# Candidate changes to a nanobody against the endoribonuclease YbeY

The site on this target poses a mixed problem. Its middle is greasy, formed by side chains from strands and a helix, and a binder has to cover it without leaving water trapped or polar groups unsatisfied. Around that patch sit acidic residues, a basic one and exposed strand backbone, all of which prefer partners of matching charge or hydrogen-bonding ability. The target is YbeY from Pseudobdellovibrionaceae, a member of a bacterial family known for its part in ribosomal RNA processing.

Target sequence: MKVNIVNEPEKLLSAPQLKKLVQRICRYFAVKKIRNRQMLLKKKELTVVFLSRAEMKTINYQFRKKNKPTDILSFASGDPESLGELLLCLPVLEEQAKRQQHSLQHETAYMLIHGILHLLGYDHELSKAEEQLMFRLQDRCFEEISRLFRSNIQSNST

The greasy part includes the target's V6, V49, L51, I59, F63, F75 and L87. The charged residues nearby include its E45, E55, R64, D79 and E85.

The binder is a nanobody, a single antibody domain that usually makes contact through three loops, CDR1, CDR2 and CDR3. Its residues are counted straight along the chain, not by an antibody numbering scheme.

Starting sequence: QVQLVESGGGLVQAGGSLRLSCAASGFIDNLIFAWWYRQAPGKEREWVAAISLSSGSTWYADSVKGRFTISRDNAKNTVYLQMNSLKPEDTAVYYCNVLQLLGDSYSDRYWGQGTQVTVSA

Structures here are computed, and so is every verdict on whether a change strengthens, weakens or preserves binding; nothing was measured. At the start, the model cannot place the nanobody on the target dependably. Each candidate below is compared with the running best.

1. What happens with S55->D + Y106->F, one change in CDR2 and one in CDR3? Computed binding stays level, and the running best is still the starting design. The first change adds a negative charge; the second removes a hydroxyl but keeps the aromatic ring. Neither version has a dependable placement, so there are no contacts from which to explain the result.

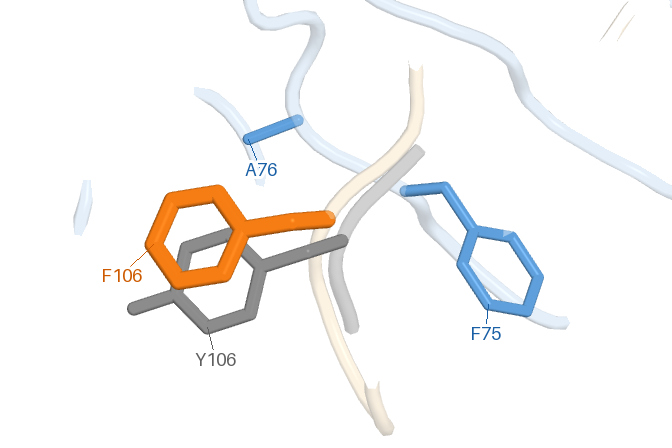
Close-up of Y106->F near target residues F75 and A76, with the old side chain gray, the new one orange and the target's residues blue. Dashes in these pictures mark polar contacts in a single prediction; the text follows the consensus of the predictions, so the two can differ.

2. Does N30->Y + G103->L alter the picture, with a larger side chain in both CDR1 and CDR3? By the score the candidate is level with the running best, which stays as it was. Tyrosine brings an aromatic ring and leucine a greasy chain, but the model still finds no reliable position for the nanobody. What either side chain would meet on the target remains unknown.

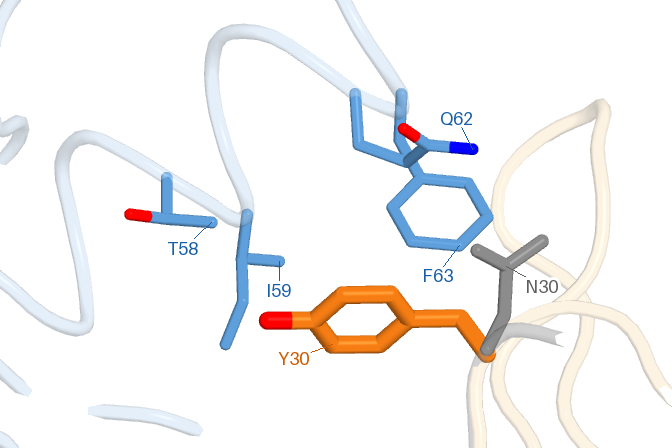
Close-up of N30->Y near target residues T58, I59, Q62 and F63.

3. What does S105->M do, trading a small polar side chain in CDR3 for a long greasy one? It is superior by the score and becomes the running best. The serine had no dependable contacts; M105 lies against the target's R64, L73 and F75, and its backbone pairs with that of A76. A plausible reason is that methionine offers greasy surface that serine lacks.

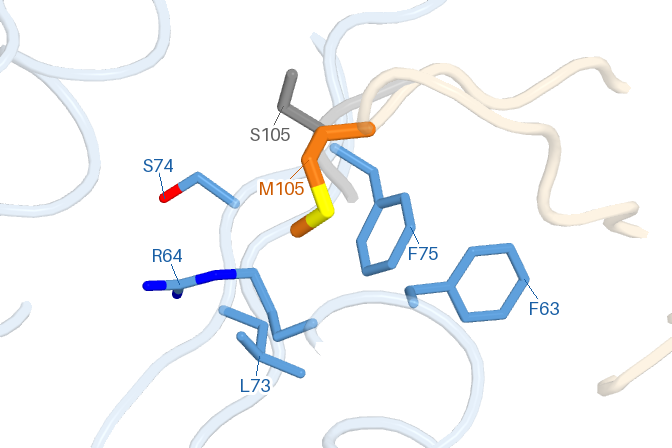
Close-up of S105->M near target residues F63, R64, L73, S74 and F75.

4. With M105 in place, can D108->T, also in CDR3, replace a charge with a small neutral side chain? It is expected neither to help nor to hurt, and D108 stays in the running best. The aspartate only grazes the target's G78 and D79, and the threonine only grazes D79. Elsewhere, the binder's S107 gains a hydrogen bond to the backbone of A76, while L101 loses its contact with I59. With so little contact at 108 either way, a small effect is unsurprising.

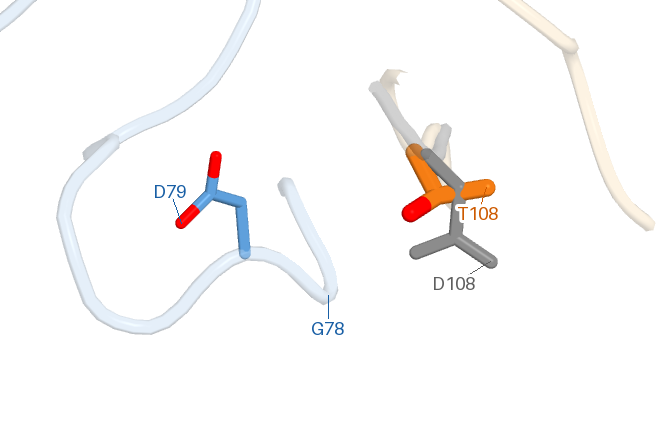
Close-up of D108->T near target residues G78 and D79.

5. What if position 105 has no side chain at all, as in M105->G? The candidate is inferior by the score, so M105 is kept. The methionine's contacts with the target's R64, L73 and F75 can no longer be relied on, nor can the backbone pairing with A76, because the model loses its dependable placement. Together with the serine comparison, this suggests that a sizeable greasy side chain matters here.

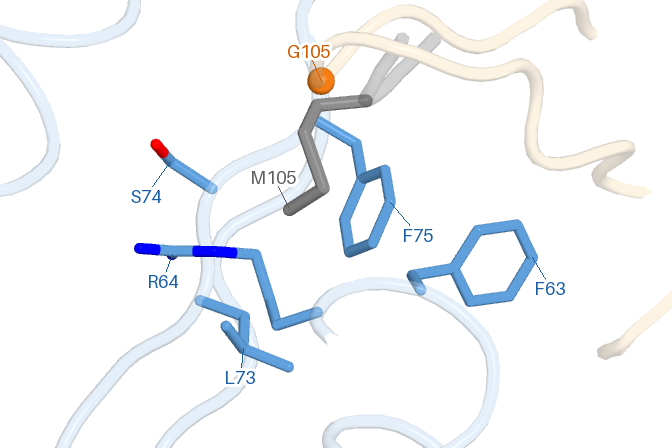
Close-up of M105->G near target residues F63, R64, L73, S74 and F75.

6. Does D108->E, which keeps the negative charge on a longer side chain, make a difference? Predicted affinity is essentially unchanged, and the running best keeps D108. E108 now rests against the target's G78. The neighboring Y106 also gains contacts with S77 and G78, including a hydrogen bond to the backbone of G78. These extra contacts bring no computed benefit, and the model does not show why.

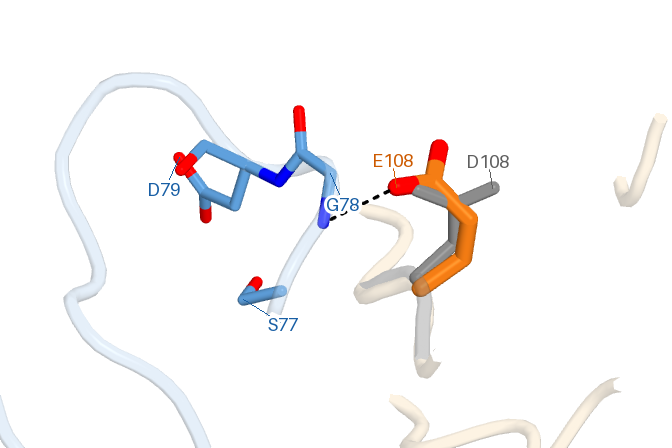
Close-up of D108->E near target residues S77, G78 and D79.

7. How does L101->V fare, shortening a greasy side chain in CDR3? Computed binding goes up, and V101 joins the running best. Leucine touches the target's I59, F63 and F75; valine keeps the two phenylalanines and gives up I59. The whole placement also shifts: I32 now meets F63, F33 meets L87 and W47 meets N4, while F33 leaves L51, S52 loses its hydrogen bond to E55 and M105 leaves R64. The smaller side chain may allow a better overall fit, though the shift makes any single cause uncertain.

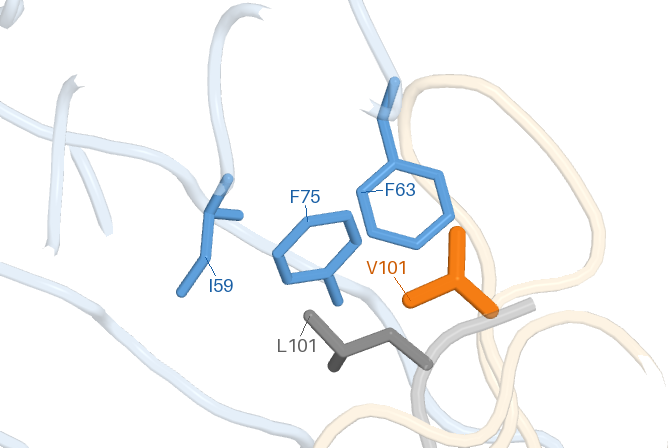
Close-up of L101->V near target residues I59, F63 and F75.

8. Can CDR3 accept Y106->N + R109->Q, which removes an aromatic ring and a positive charge? The pair is expected to reduce affinity severely, and neither change is kept. In the running best, Y106 rests on the target's G78, while R109 lies along D79 and forms a salt bridge with E85. With both replaced, the dependable placement disappears. Glutamine is neutral and cannot form that salt bridge, which may contribute, but the pair does not separate the two effects.

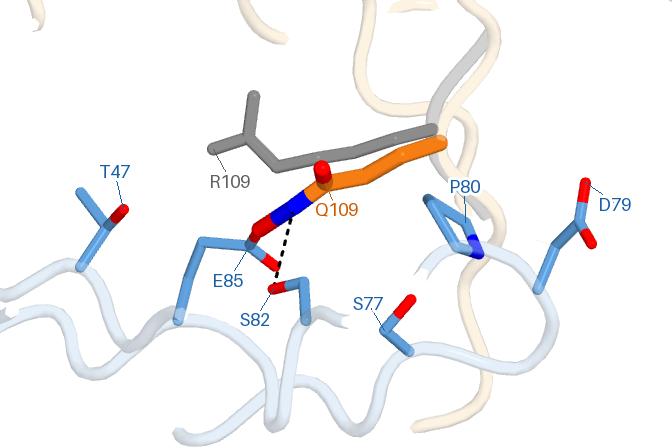
Close-up of R109->Q near target residues T47, S77, D79, P80, S82 and E85.

9. What do S54->G + S57->G do in CDR2, where two small polar side chains are stripped away? The candidate is expected to hurt binding, and both serines stay. S54 had a hydrogen bond to the target's Q62, and S57 had one to E55. G54 has no lasting contact, and G57 merely grazes E55. Losing those two polar links is a reasonable explanation, with no way to say which counts for more.

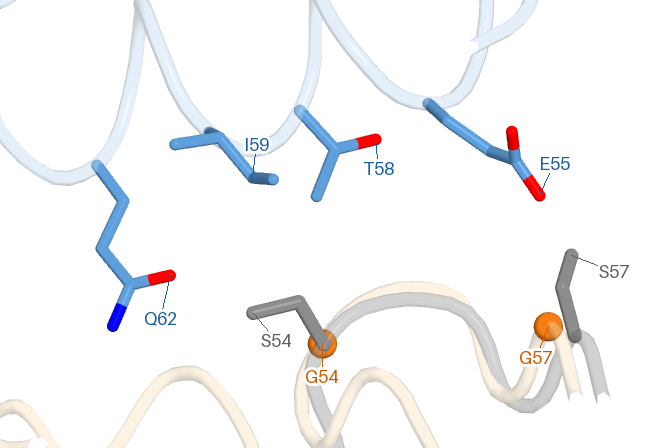
Close-up of S54->G and S57->G near target residues E55, T58, I59 and Q62.

10. Does CDR3 tolerate G103->Y + R109->K, a bulky ring at one position and a different basic residue at the other? By the score the result is a tie, and the running best keeps G103 and R109. Lysine preserves the salt bridge with the target's E85 and the contact with D79, and adds one with S82. Y103 finds no lasting partner, where G103 had only brushed F75. The binder's D62 also ends up near the target's E8, a pairing of like charges. The retained positive charge at 109 is a likely reason that little changes.

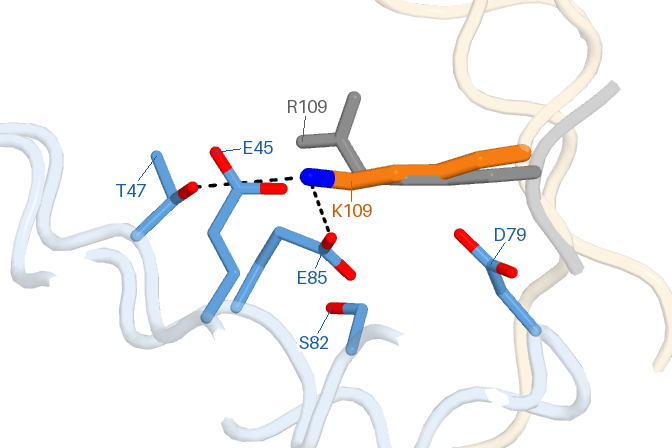
Close-up of R109->K near target residues E45, T47, D79, S82 and E85.

11. What comes of S54->L + D104->E, a greasy residue in CDR2 with a longer acid in CDR3? Computed binding rises by a large margin, and both changes enter the running best. S54's hydrogen bond to the target's Q62 gives way to contact between L54 and T58. D104 had a salt bridge with R64; E104 rests against R64 without that bridge being seen. D108 gains contact with G78 and a hydrogen bond to the backbone of D79, while S107 loses its hydrogen bond to the backbone of A76. Leucine's added greasy surface may help, but the two changes were not tested apart.

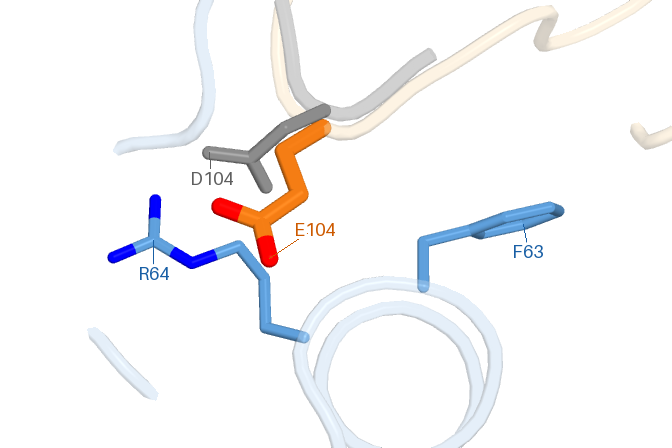
Close-up of D104->E near target residues F63 and R64.

12. How does CDR1 respond to I32->A + F33->D, one side chain trimmed and the other made acidic? The pair is far inferior by the score, and I32 and F33 remain. Before the change, I32 touches the target's F63, and F33 lies against V49 and L87. Afterward, no dependable placement is left. A charged aspartate is a poor match for valine and leucine, a likely part of the trouble, though the share due to alanine is unknown.

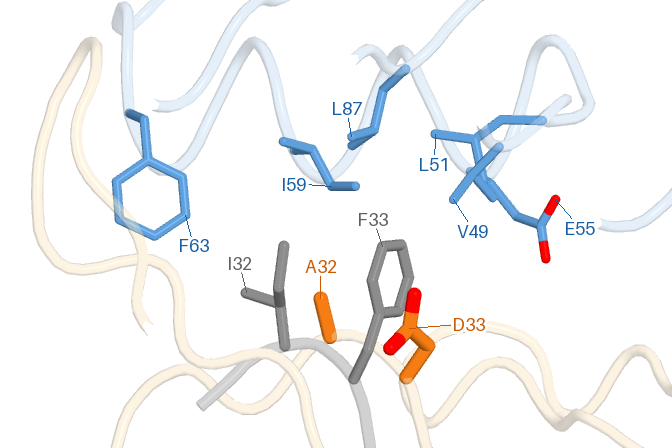
Close-up of I32->A and F33->D near target residues V49, L51, E55, I59, F63 and L87.

13. Position 99 in CDR3 sits beside an acidic target residue, so what does L99->K do? It is expected to hurt binding badly, and L99 is retained. The lysine stays against the target's E85 and even forms a salt bridge with it. Y37 gains contact and a hydrogen bond with E45, and L54 reaches I59. Against that, F33 leaves V49, S55 loses its hydrogen bond to E55 and E104 leaves R64. The contacts do not fully explain so large a drop; they do show that a new salt bridge is no guarantee of better predicted binding.

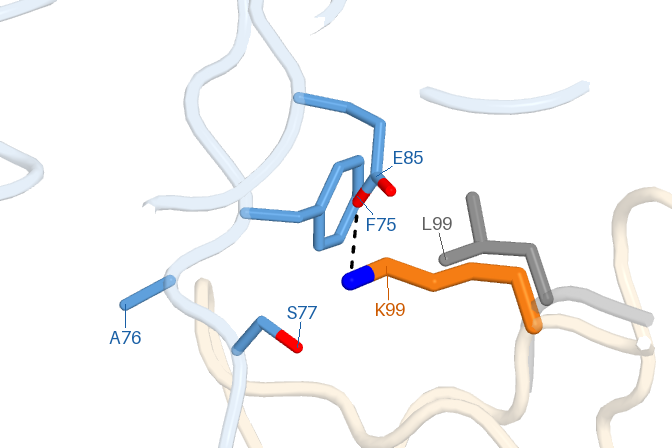
Close-up of L99->K near target residues F75, A76, S77 and E85.

14. What about L99->Y + S107->R, which puts two larger side chains into CDR3? Computed binding falls sharply, and the running best is unchanged. L99 had rested against the target's E85. S107 had touched F75, hydrogen-bonded to E85 and paired through its backbone with A76 and G78. None of this survives in a dependable form. Bulky arginine in place of small serine may disturb that close pairing, but the tyrosine could be equally to blame.

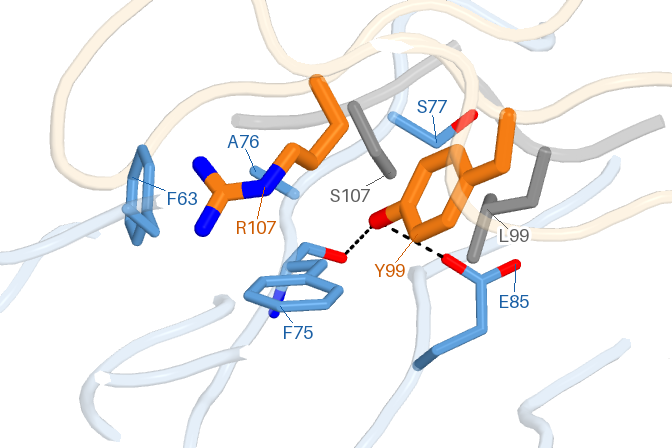
Close-up of L99->Y and S107->R near target residues F63, F75, A76, S77 and E85.

15. Can W35->Q replace a large aromatic side chain in CDR1 with a polar one? Affinity is expected to be greatly reduced, and W35 stays. The tryptophan covers the target's V6, T47 and V49, whereas Q35 only skims V6. F33 gains L51, Y37 gains N4 and W47 moves from N4 to N7, but N30 loses its hydrogen bond to Q62 and W59 loses V6. The likeliest reason is that glutamine cannot replace the broad greasy surface of tryptophan.

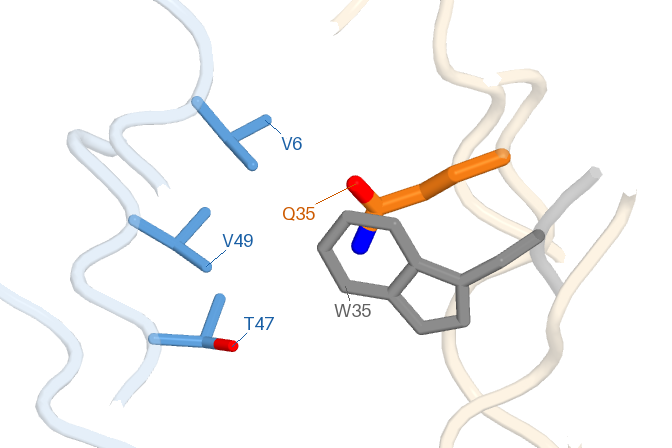
Close-up of W35->Q near target residues V6, T47 and V49.

16. What does I32->L + D108->T do, reshaping a greasy side chain in CDR1 and removing a charge in CDR3? The candidate is superior by the score, and both changes are adopted. I32 meets only the target's F63; L32 meets I59 as well, and L54 also reaches I59. T108 just grazes S77, G78 and D79, without D108's hydrogen bond to the backbone of D79, and N30 loses its hydrogen bond to Q62. The added greasy contact at I59 may be the reason, but the pair leaves the credit unassigned.

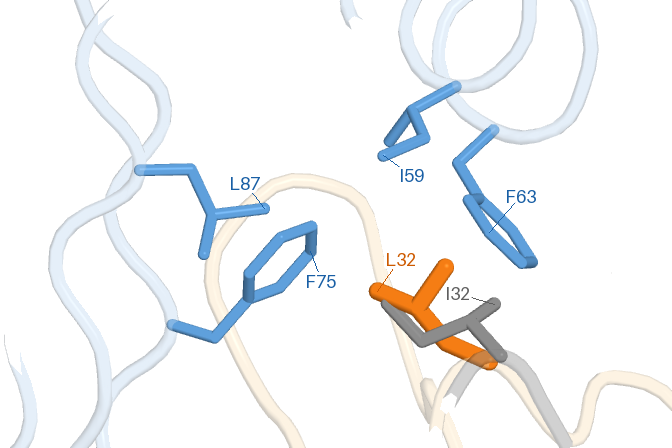
Close-up of I32->L near target residues I59, F63, F75 and L87.

This last candidate is the best overall. It carries I32->L, S54->L, L101->V, D104->E, S105->M and D108->T, ranks far above the starting design by the score, and has a confidently predicted interface.

Final sequence: QVQLVESGGGLVQAGGSLRLSCAASGFIDNLLFAWWYRQAPGKEREWVAAISLLSGSTWYADSVKGRFTISRDNAKNTVYLQMNSLKPEDTAVYYCNVLQVLGEMYSTRYWGQGTQVTVSA

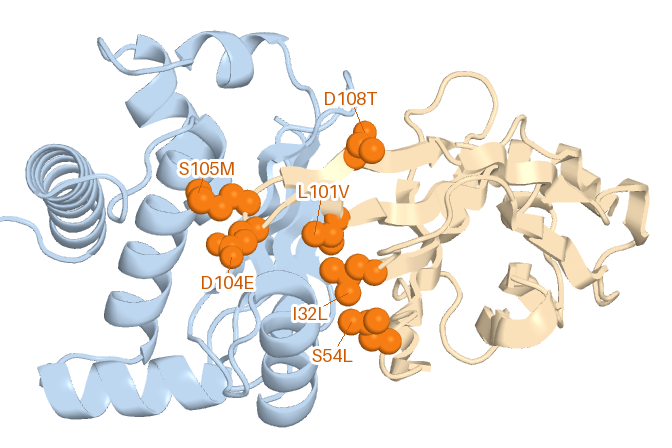
The whole final complex, with the target pale blue, the binder pale orange and the side chains that differ from the start shown as orange spheres.

What does this target want from a binder? The predictions favor a greasy center. W35 should stay a large aromatic, since glutamine alone is costly there. Position 105 favors methionine over serine or glycine, and 101 favors valine over leucine. Leucine at 32 and at 54 appears in improved designs, each time with a second change, so support for them is good but shared. F33 fits the greasy surface near V49 and L87, although its acidic replacement was tested only alongside another change.

At the rim, the predictions favor a positive charge at 109, facing the target's E85: arginine and lysine score alike, while the neutral glutamine failed in company with Y106->N. Leucine at 99 is best left alone, because lysine is harmful there despite its salt bridge. Small S107 is worth keeping for its backbone pairing with A76 and G78, though its replacement was never tested alone. Position 108 is forgiving: aspartate, glutamate and threonine come out about even when changed singly.

What to avoid, then, is polar or charged replacement in the greasy center, loss of the side chain at 105, and trust in any one new contact as proof of a gain.